Scientist: This site on the DUF2442 domain-containing protein from Spirosoma mixes hydrophobic strand residues with charged side chains and serine-bearing loops. How does a minibinder cover the greasy parts while satisfying the polar groups beside them?

The target sequence is: MSPEPVSISELPVLANVWIDDSRVHFDLEDGRSVAWPLSWSVILTNATPEQRQRFSFSAYHVFWDELDEIIGIKNVLYPPTRLTSKQERLAT

The starting binder, 85 residues long, is: GPKLLVSEETLAKARRMLRRLFGIDAVVSSDGYKVIAEVDARATVSAADIIHFLYDILVADGAKFENGAPASNATPENFEIRRVN

The two are predicted to dock like this:
Amino acid sequence: MSPEPVSISELPVLANVWIDDSRVHFDLEDGRSVAWPLSWSVILTNATPEQRQRFSFSAYHVFWDELDEIIGIKNVLYPPTRLTSKQERLAT
Amino acid sequence: GPKLLVSEETLAKARRMLRRLFGIDAVVSSDGYKVIAEVDARATVSAADIIHFLYDILVADGAKFENGAPASNATPENFEIRRVN
């Protein structure tokens, strides 16, 4: 069985995006808010605070054009499998 | 229907962002009515995910149809995903 990922038409629409010192915050049109750690993006972690604040967004994605970084709400709510376990612990 | 106006800058950004978002290399172009993404036939990302991304980048960049309508009016018929060898 190859499960289909959640269709983008089933995802909540972004109402607002804002960024503090540690997280990207996604305010959704359905009233929820989700926070996403900056440390999960090497690009955003290495950016200056001013560069982090220069973004745009539309229904489902946030764009940092200067940095060529993009975050989609699909991946925020349904993150793909990543190597966060043993490998990250060994690297510290 | 009316032409969908997409700048070369937006098309180039879409190519870079597809690589960032999905890990795929694509040729992104426009024939004046559709935005066309040519992706490797071995890529596993769905056509739907690519189309929703292309839609969003057009909206974020403020693309418009020639009649002045915003790109948010685009439908799936304004996009074409081609799988190429």

Colleague: It uses two helices. The first faces target Asp65, Asp68, Glu69 and Ile70, while the second reaches target Ile8, Phe63, Lys74 and the loop around Ser58. Every structure and binding outcome here is a computed prediction, not a measurement.

Scientist: The first step changes binder arginine 20 to glutamate, aspartate 56 to histidine and alanine 60 to tyrosine. What happens?

Colleague: Predicted affinity decreases sharply from the start, and no reliable binding pose emerges. The edits remove a salt bridge to target Glu69 and an aspartate hydrogen-bonded to target Ser58, Tyr60 and His61, while adding bulk beside target Phe63. Their effects cannot be separated here.

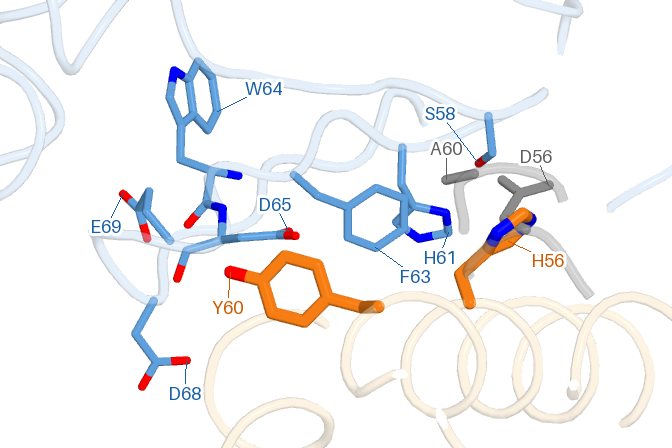
Aspartate 56 to histidine and alanine 60 to tyrosine near target Ser58, His61 and Phe63, with old side chains gray, new ones orange and target residues blue. Each close-up shows one of several predicted models, with close polar atoms joined by dashes; the description keeps to bonds found in a majority of the models.

Scientist: What about methionine 17 to phenylalanine with alanine 48 to aspartate?

Colleague: Predicted affinity increases greatly, and both edits enter the running best. On the first helix, Phe17 keeps methionine's contacts with target Phe63, Asp68 and Ile70 and adds Glu69. On the second, Asp48 hydrogen-bonds to target Ser7 and Ser9, where alanine has no lasting contact. Either edit, or both, could supply the gain.

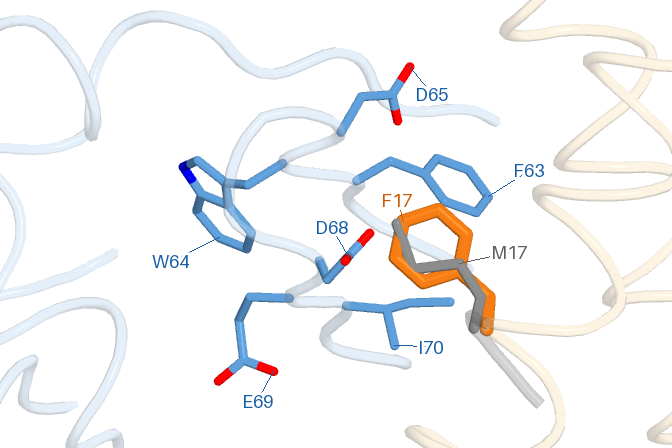
Methionine 17 to phenylalanine beside target Phe63, Asp68, Glu69 and Ile70.

Scientist: And lysine 13 to arginine, aspartate 49 to valine and alanine 60 to leucine?

Colleague: There is a large decrease in predicted affinity. Arg13 keeps the salt bridge to target Asp65, and Leu60 reaches target Phe57. Val49, however, gives up the bonds to target Lys74 and the Ile8 backbone, a plausible cause.

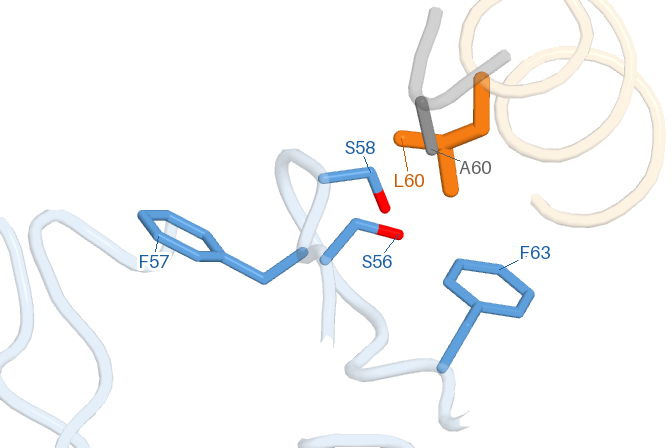
Alanine 60 to leucine near target Phe57, Ser58 and Phe63.

Scientist: What does aspartate 56 to histidine do alone?

Colleague: It decreases predicted affinity steeply, leaving no dependable pose. Binder Asp56 hydrogen-bonds to the backbone of target Ala59, Tyr60 and His61. A compact carboxylate can accept several such bonds at once, which a histidine ring probably cannot match.

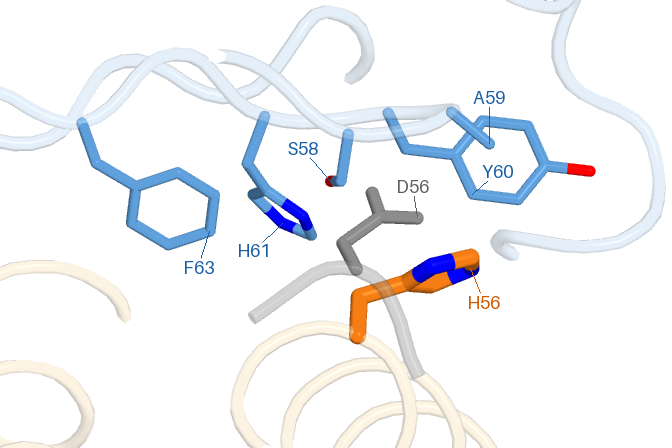
Aspartate 56 to histidine by target Ala59, Tyr60 and His61.

Scientist: Next come arginine 20 to valine, histidine 52 to leucine and isoleucine 57 to glutamate.

Colleague: Predicted affinity decreases. Val20 cannot pair with the charge of target Glu69, and Glu57 only grazes target Phe63, which isoleucine rests against. Leu52 gains target Leu11 and His61, but the binder shifts and its Asp48 loses both serine bonds.

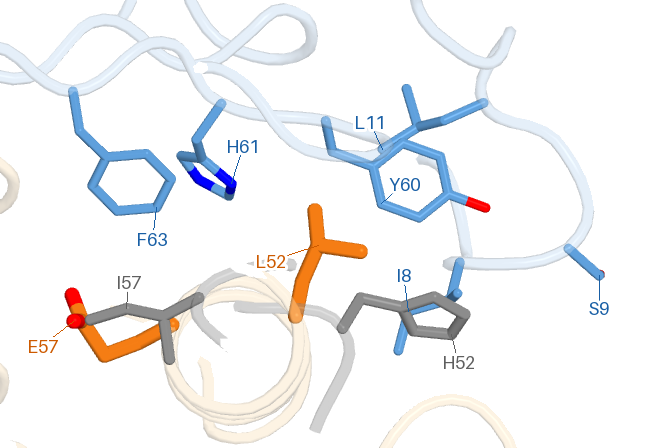
Histidine 52 to leucine and isoleucine 57 to glutamate near target Ile8, Tyr60 and Phe63.

Scientist: How about lysine 13 to histidine with valine 59 to leucine?

Colleague: That pair decreases predicted affinity greatly. His13 loses the salt bridge to target Asp65, and Leu59 trades packing against target Ser58 for a glancing contact with Ala59. The pose moves, again breaking binder Asp48's serine bonds.

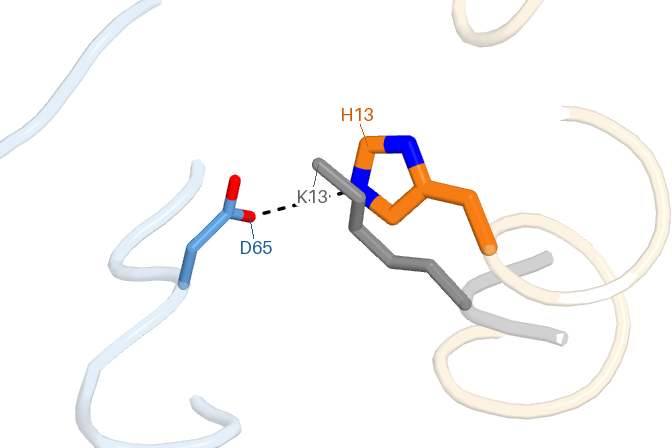
Lysine 13 to histidine beside target Asp65.

Scientist: And phenylalanine 53 to histidine?

Colleague: Predicted affinity decreases. Phe53, on the second helix, lies against target Ile70, whereas histidine only brushes that residue and target His61. A more polar ring seems less suited to this hydrophobic patch.

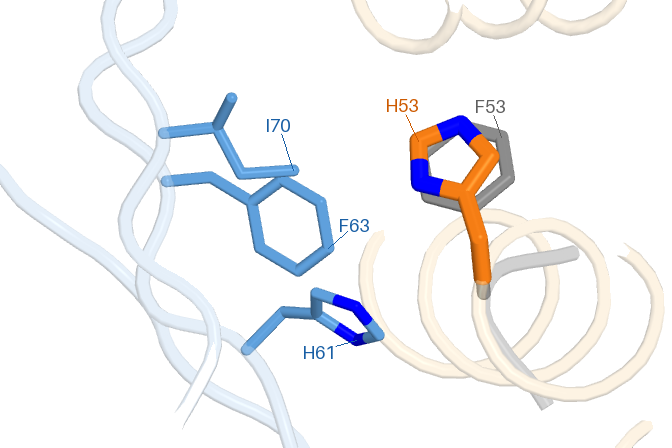
Phenylalanine 53 to histidine near target His61, Phe63 and Ile70.

Scientist: What follows from aspartate 49 to leucine?

Colleague: A large decrease in predicted affinity. Leucine still touches target Lys74, but forms neither the salt bridge to it nor the hydrogen bond to the target's Ile8 backbone, and the binder shifts. Packing alone appears insufficient here.

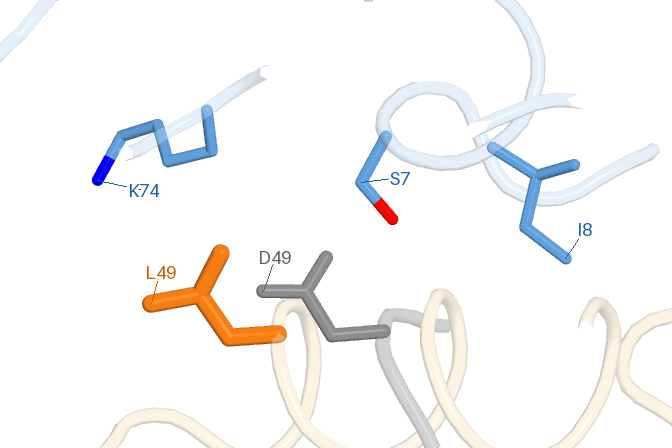
Aspartate 49 to leucine near target Ile8 and Lys74.

Scientist: Suppose the step is arginine 20 to methionine with alanine 60 to methionine.

Colleague: Predicted affinity decreases sharply. Met20 touches target Glu69 without arginine's salt bridge, and Met60 keeps target Phe63 but loses the backbone bond to target Ser58. In the altered pose, binder Phe17 also loses some packing. Neither edit can be singled out.

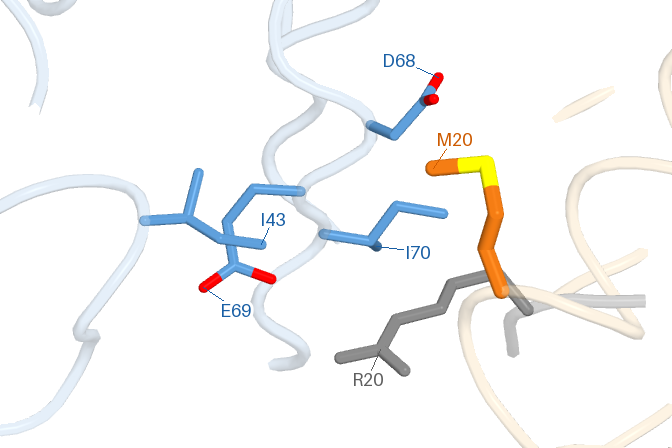
Arginine 20 to methionine beside target Asp68, Glu69 and Ile70.

Scientist: What about aspartate 48 to arginine?

Colleague: Predicted affinity decreases greatly. Hydrogen bonds to target Ser7 and Ser9 give way to faint contacts with target Pro5, Val6 and Ser7. The binder moves, and its Asp49 lets go of target Ile8, suggesting that the long cation fits this loop poorly.

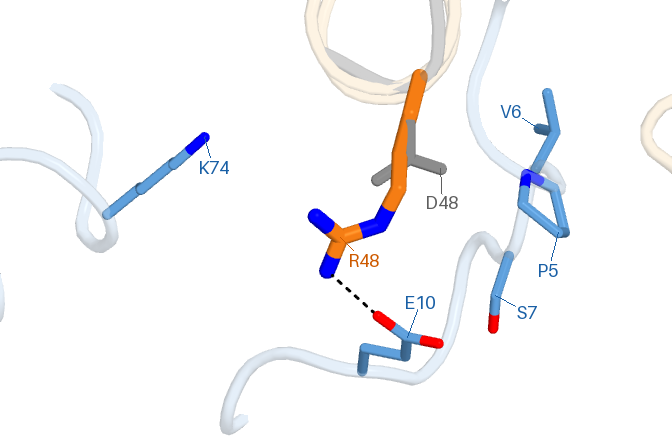
Aspartate 48 to arginine near target Pro5, Val6 and Ser7, with the old binder laid onto the new pose.

Scientist: And aspartate 48 to tyrosine?

Colleague: This also brings a large decrease in predicted affinity. Tyrosine lies against target Ile8 and Ser9 and bonds to the latter's backbone, yet binder Asp49 again loses Ile8. A small acceptor at position 48 may let both neighbours engage the loop.

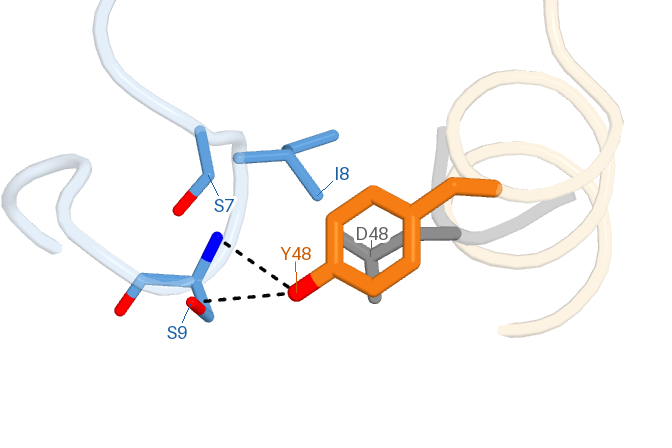
Aspartate 48 to tyrosine beside target Ser7, Ile8 and Ser9.

Scientist: How does arginine 20 to lysine fare?

Colleague: Predicted affinity is essentially unchanged, so arginine stays. Lysine preserves the salt bridge to target Glu69 and the contact with Ile70, suggesting that either positive side chain serves.

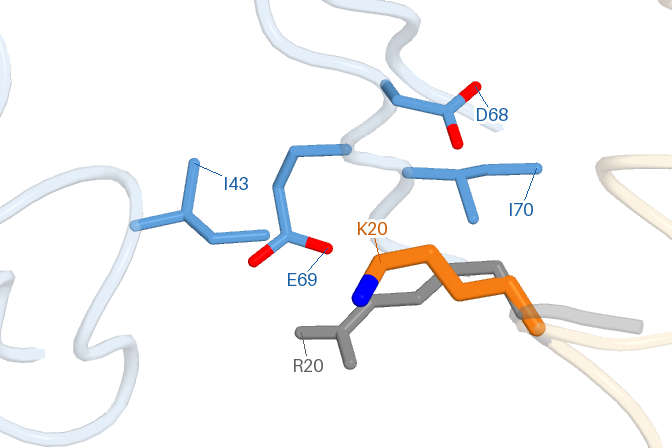
Arginine 20 to lysine beside target Glu69 and Ile70.

Scientist: And aspartate 56 to leucine?

Colleague: Predicted affinity decreases steeply, and the binder cannot be placed with confidence. Leucine branches much as aspartate does, but its side chain offers no hydrogen bonds to the backbone of target Ala59 through His61.

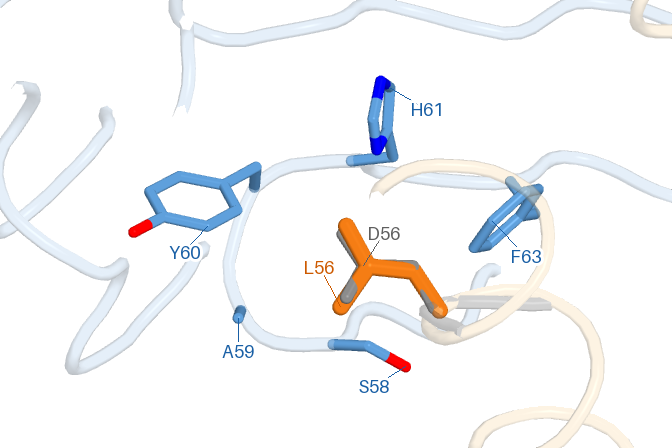
Aspartate 56 to leucine, overlaid on the earlier pose near target Ser58 through His61.

Scientist: What of aspartate 48 to leucine with aspartate 56 to threonine?

Colleague: Together they decrease predicted affinity greatly, with no trustworthy pose. The target loops around Ser7 and Ser58 each lose a carboxylate partner, and threonine's hydroxyl apparently cannot compensate.

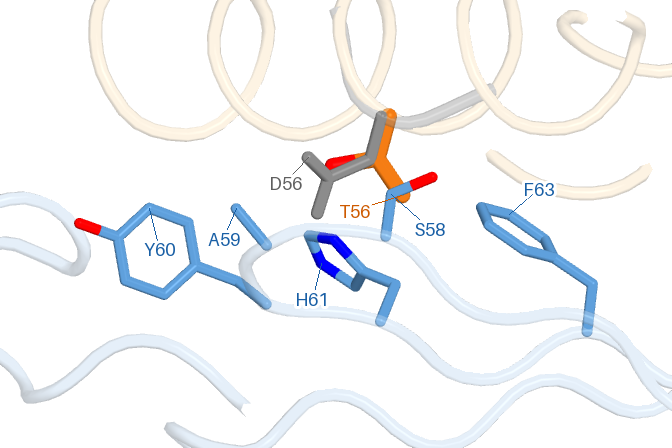
Aspartate 56 to threonine, overlaid on the earlier pose near target Ser58 through His61.

Scientist: Then phenylalanine 53 to tyrosine with aspartate 56 to proline?

Colleague: The decrease in predicted affinity is large, and the pose is uncertain. Proline removes the carboxylate that holds the target loop and may distort the second helix. Any effect of tyrosine near target Ile70 is hidden.

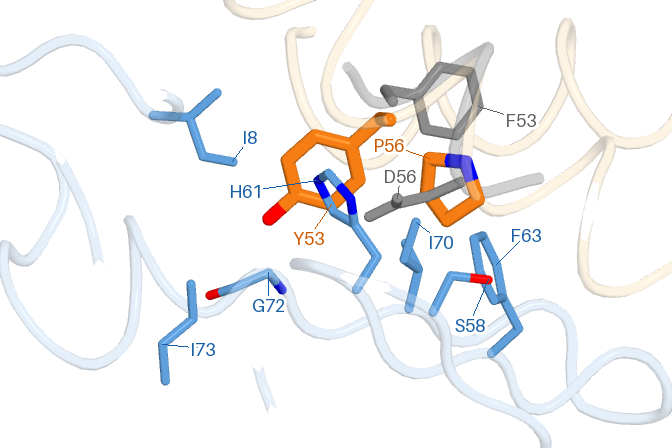
Aspartate 56 to proline and phenylalanine 53 to tyrosine, overlaid on the earlier pose near target His61, Phe63 and Ile70.

Scientist: What happens with arginine 16 to lysine and aspartate 49 to arginine?

Colleague: Predicted affinity decreases sharply. Lys16 retains the salt bridge to target Asp68, but Arg49 puts a positive charge beside target Lys74. Repulsion probably contributes as the binder shifts and its Asp48 loses both serine bonds.

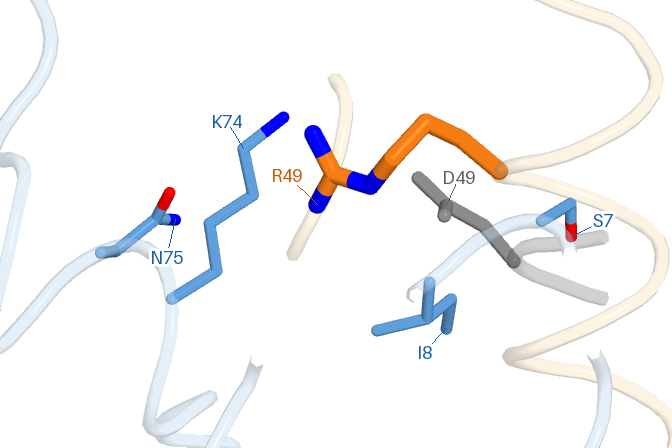
Aspartate 49 to arginine near target Ile8 and Lys74.

Scientist: And alanine 60 to valine?

Colleague: Predicted affinity increases, and Val60 joins the running best. It keeps alanine's contact with target Phe63 and packs against target Ser56, Phe57 and Ser58, though its backbone bond to Ser58 goes. Binder Phe53 also reaches target Phe63. Modest extra bulk seems to fill space beside the loop.

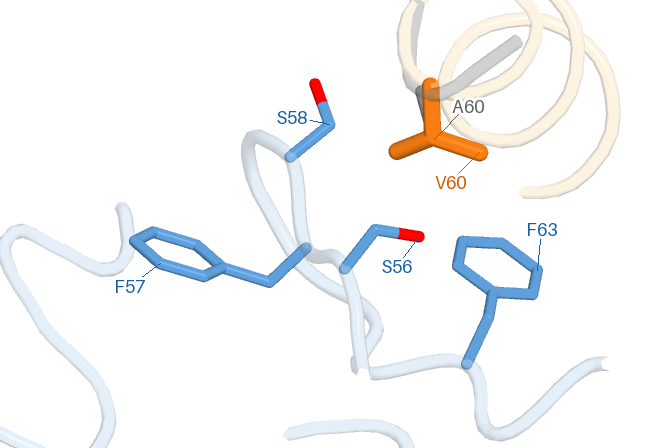
Alanine 60 to valine among target Ser56, Phe57, Ser58 and Phe63.

Scientist: How about arginine 20 to lysine, alanine 37 to valine and histidine 52 to glutamine?

Colleague: Predicted affinity holds about level, and none is carried forward. Lys20 still pairs with target Glu69, and Gln52 matches histidine's contacts with target Ile8, Ser9 and Tyr60. Position 37, on a binder strand, has no persistent target contact either way.

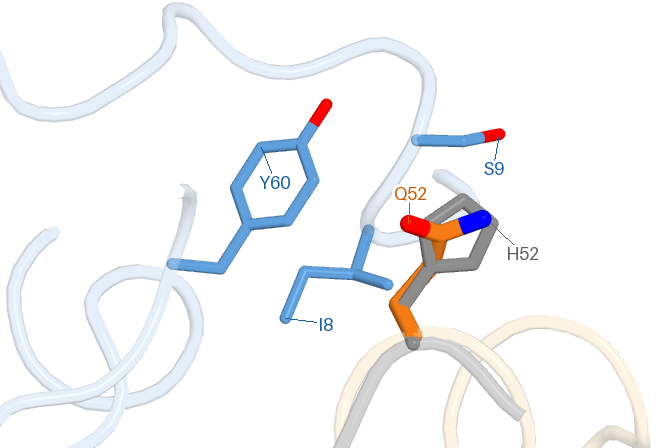
Histidine 52 to glutamine beside target Ile8, Ser9 and Tyr60.

Scientist: And arginine 16 to lysine, phenylalanine 53 to leucine and tyrosine 55 to lysine?

Colleague: This step increases predicted affinity, and all three edits are kept. Lys16 adds packing to the salt bridge with target Asp68. Leu53 stays against target Phe63 and exchanges Ile70 for His61, while position 55 has no steady partner before or after. Binder Asp48 gains a bond to the target's Ile8 backbone. These contacts do not reveal which edit matters most.

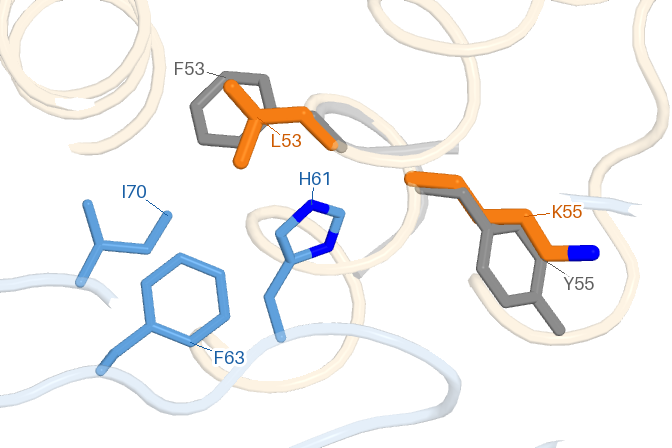
Phenylalanine 53 to leucine and tyrosine 55 to lysine, with target His61, Phe63 and Ile70.

Scientist: Which design is best overall?

Colleague: That one, carrying Lys16, Phe17, Asp48, Leu53, Lys55 and Val60. Its predicted affinity is far above the start's, and its interface is modelled confidently.

Its sequence is: GPKLLVSEETLAKARKFLRRLFGIDAVVSSDGYKVIAEVDARATVSADDIIHLLKDILVVDGAKFENGAPASNATPENFEIRRVN

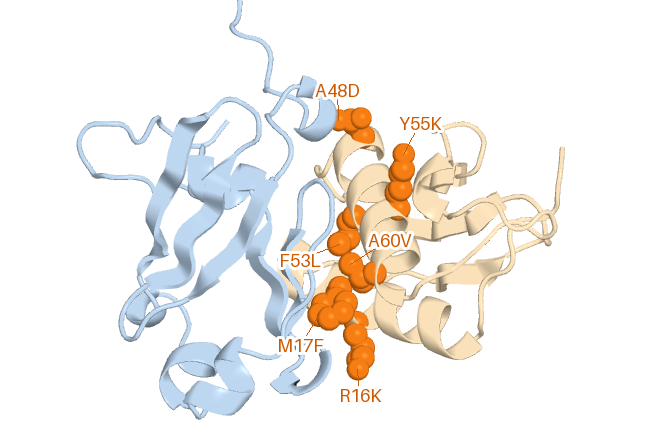
The final complex, with the target pale blue, the binder pale orange and side chains that differ from the start as orange spheres.

Scientist: So what does this target want from a binder?

Colleague: The predictions favor three aspartates on the second helix: Asp56 for the backbone of target Ala59 through His61, Asp48 for the target's Ser7 to Ser9 loop, and Asp49 for target Ile8 and Lys74. They favor hydrophobic side chains at binder positions 17, 21, 53 and 57 over target Phe63 and Ile70, with a compact valine at 60. On the first helix, positive residues at 13, 16 and 20 pair with target Asp65, Asp68 and Glu69.

They argue against replacing any of those binder aspartates, even with a residue that packs, and against histidine at 53. Removing the positive charge at 13 or 20, or placing a charge at 57, also looks unfavorable, although that evidence comes only from combined edits.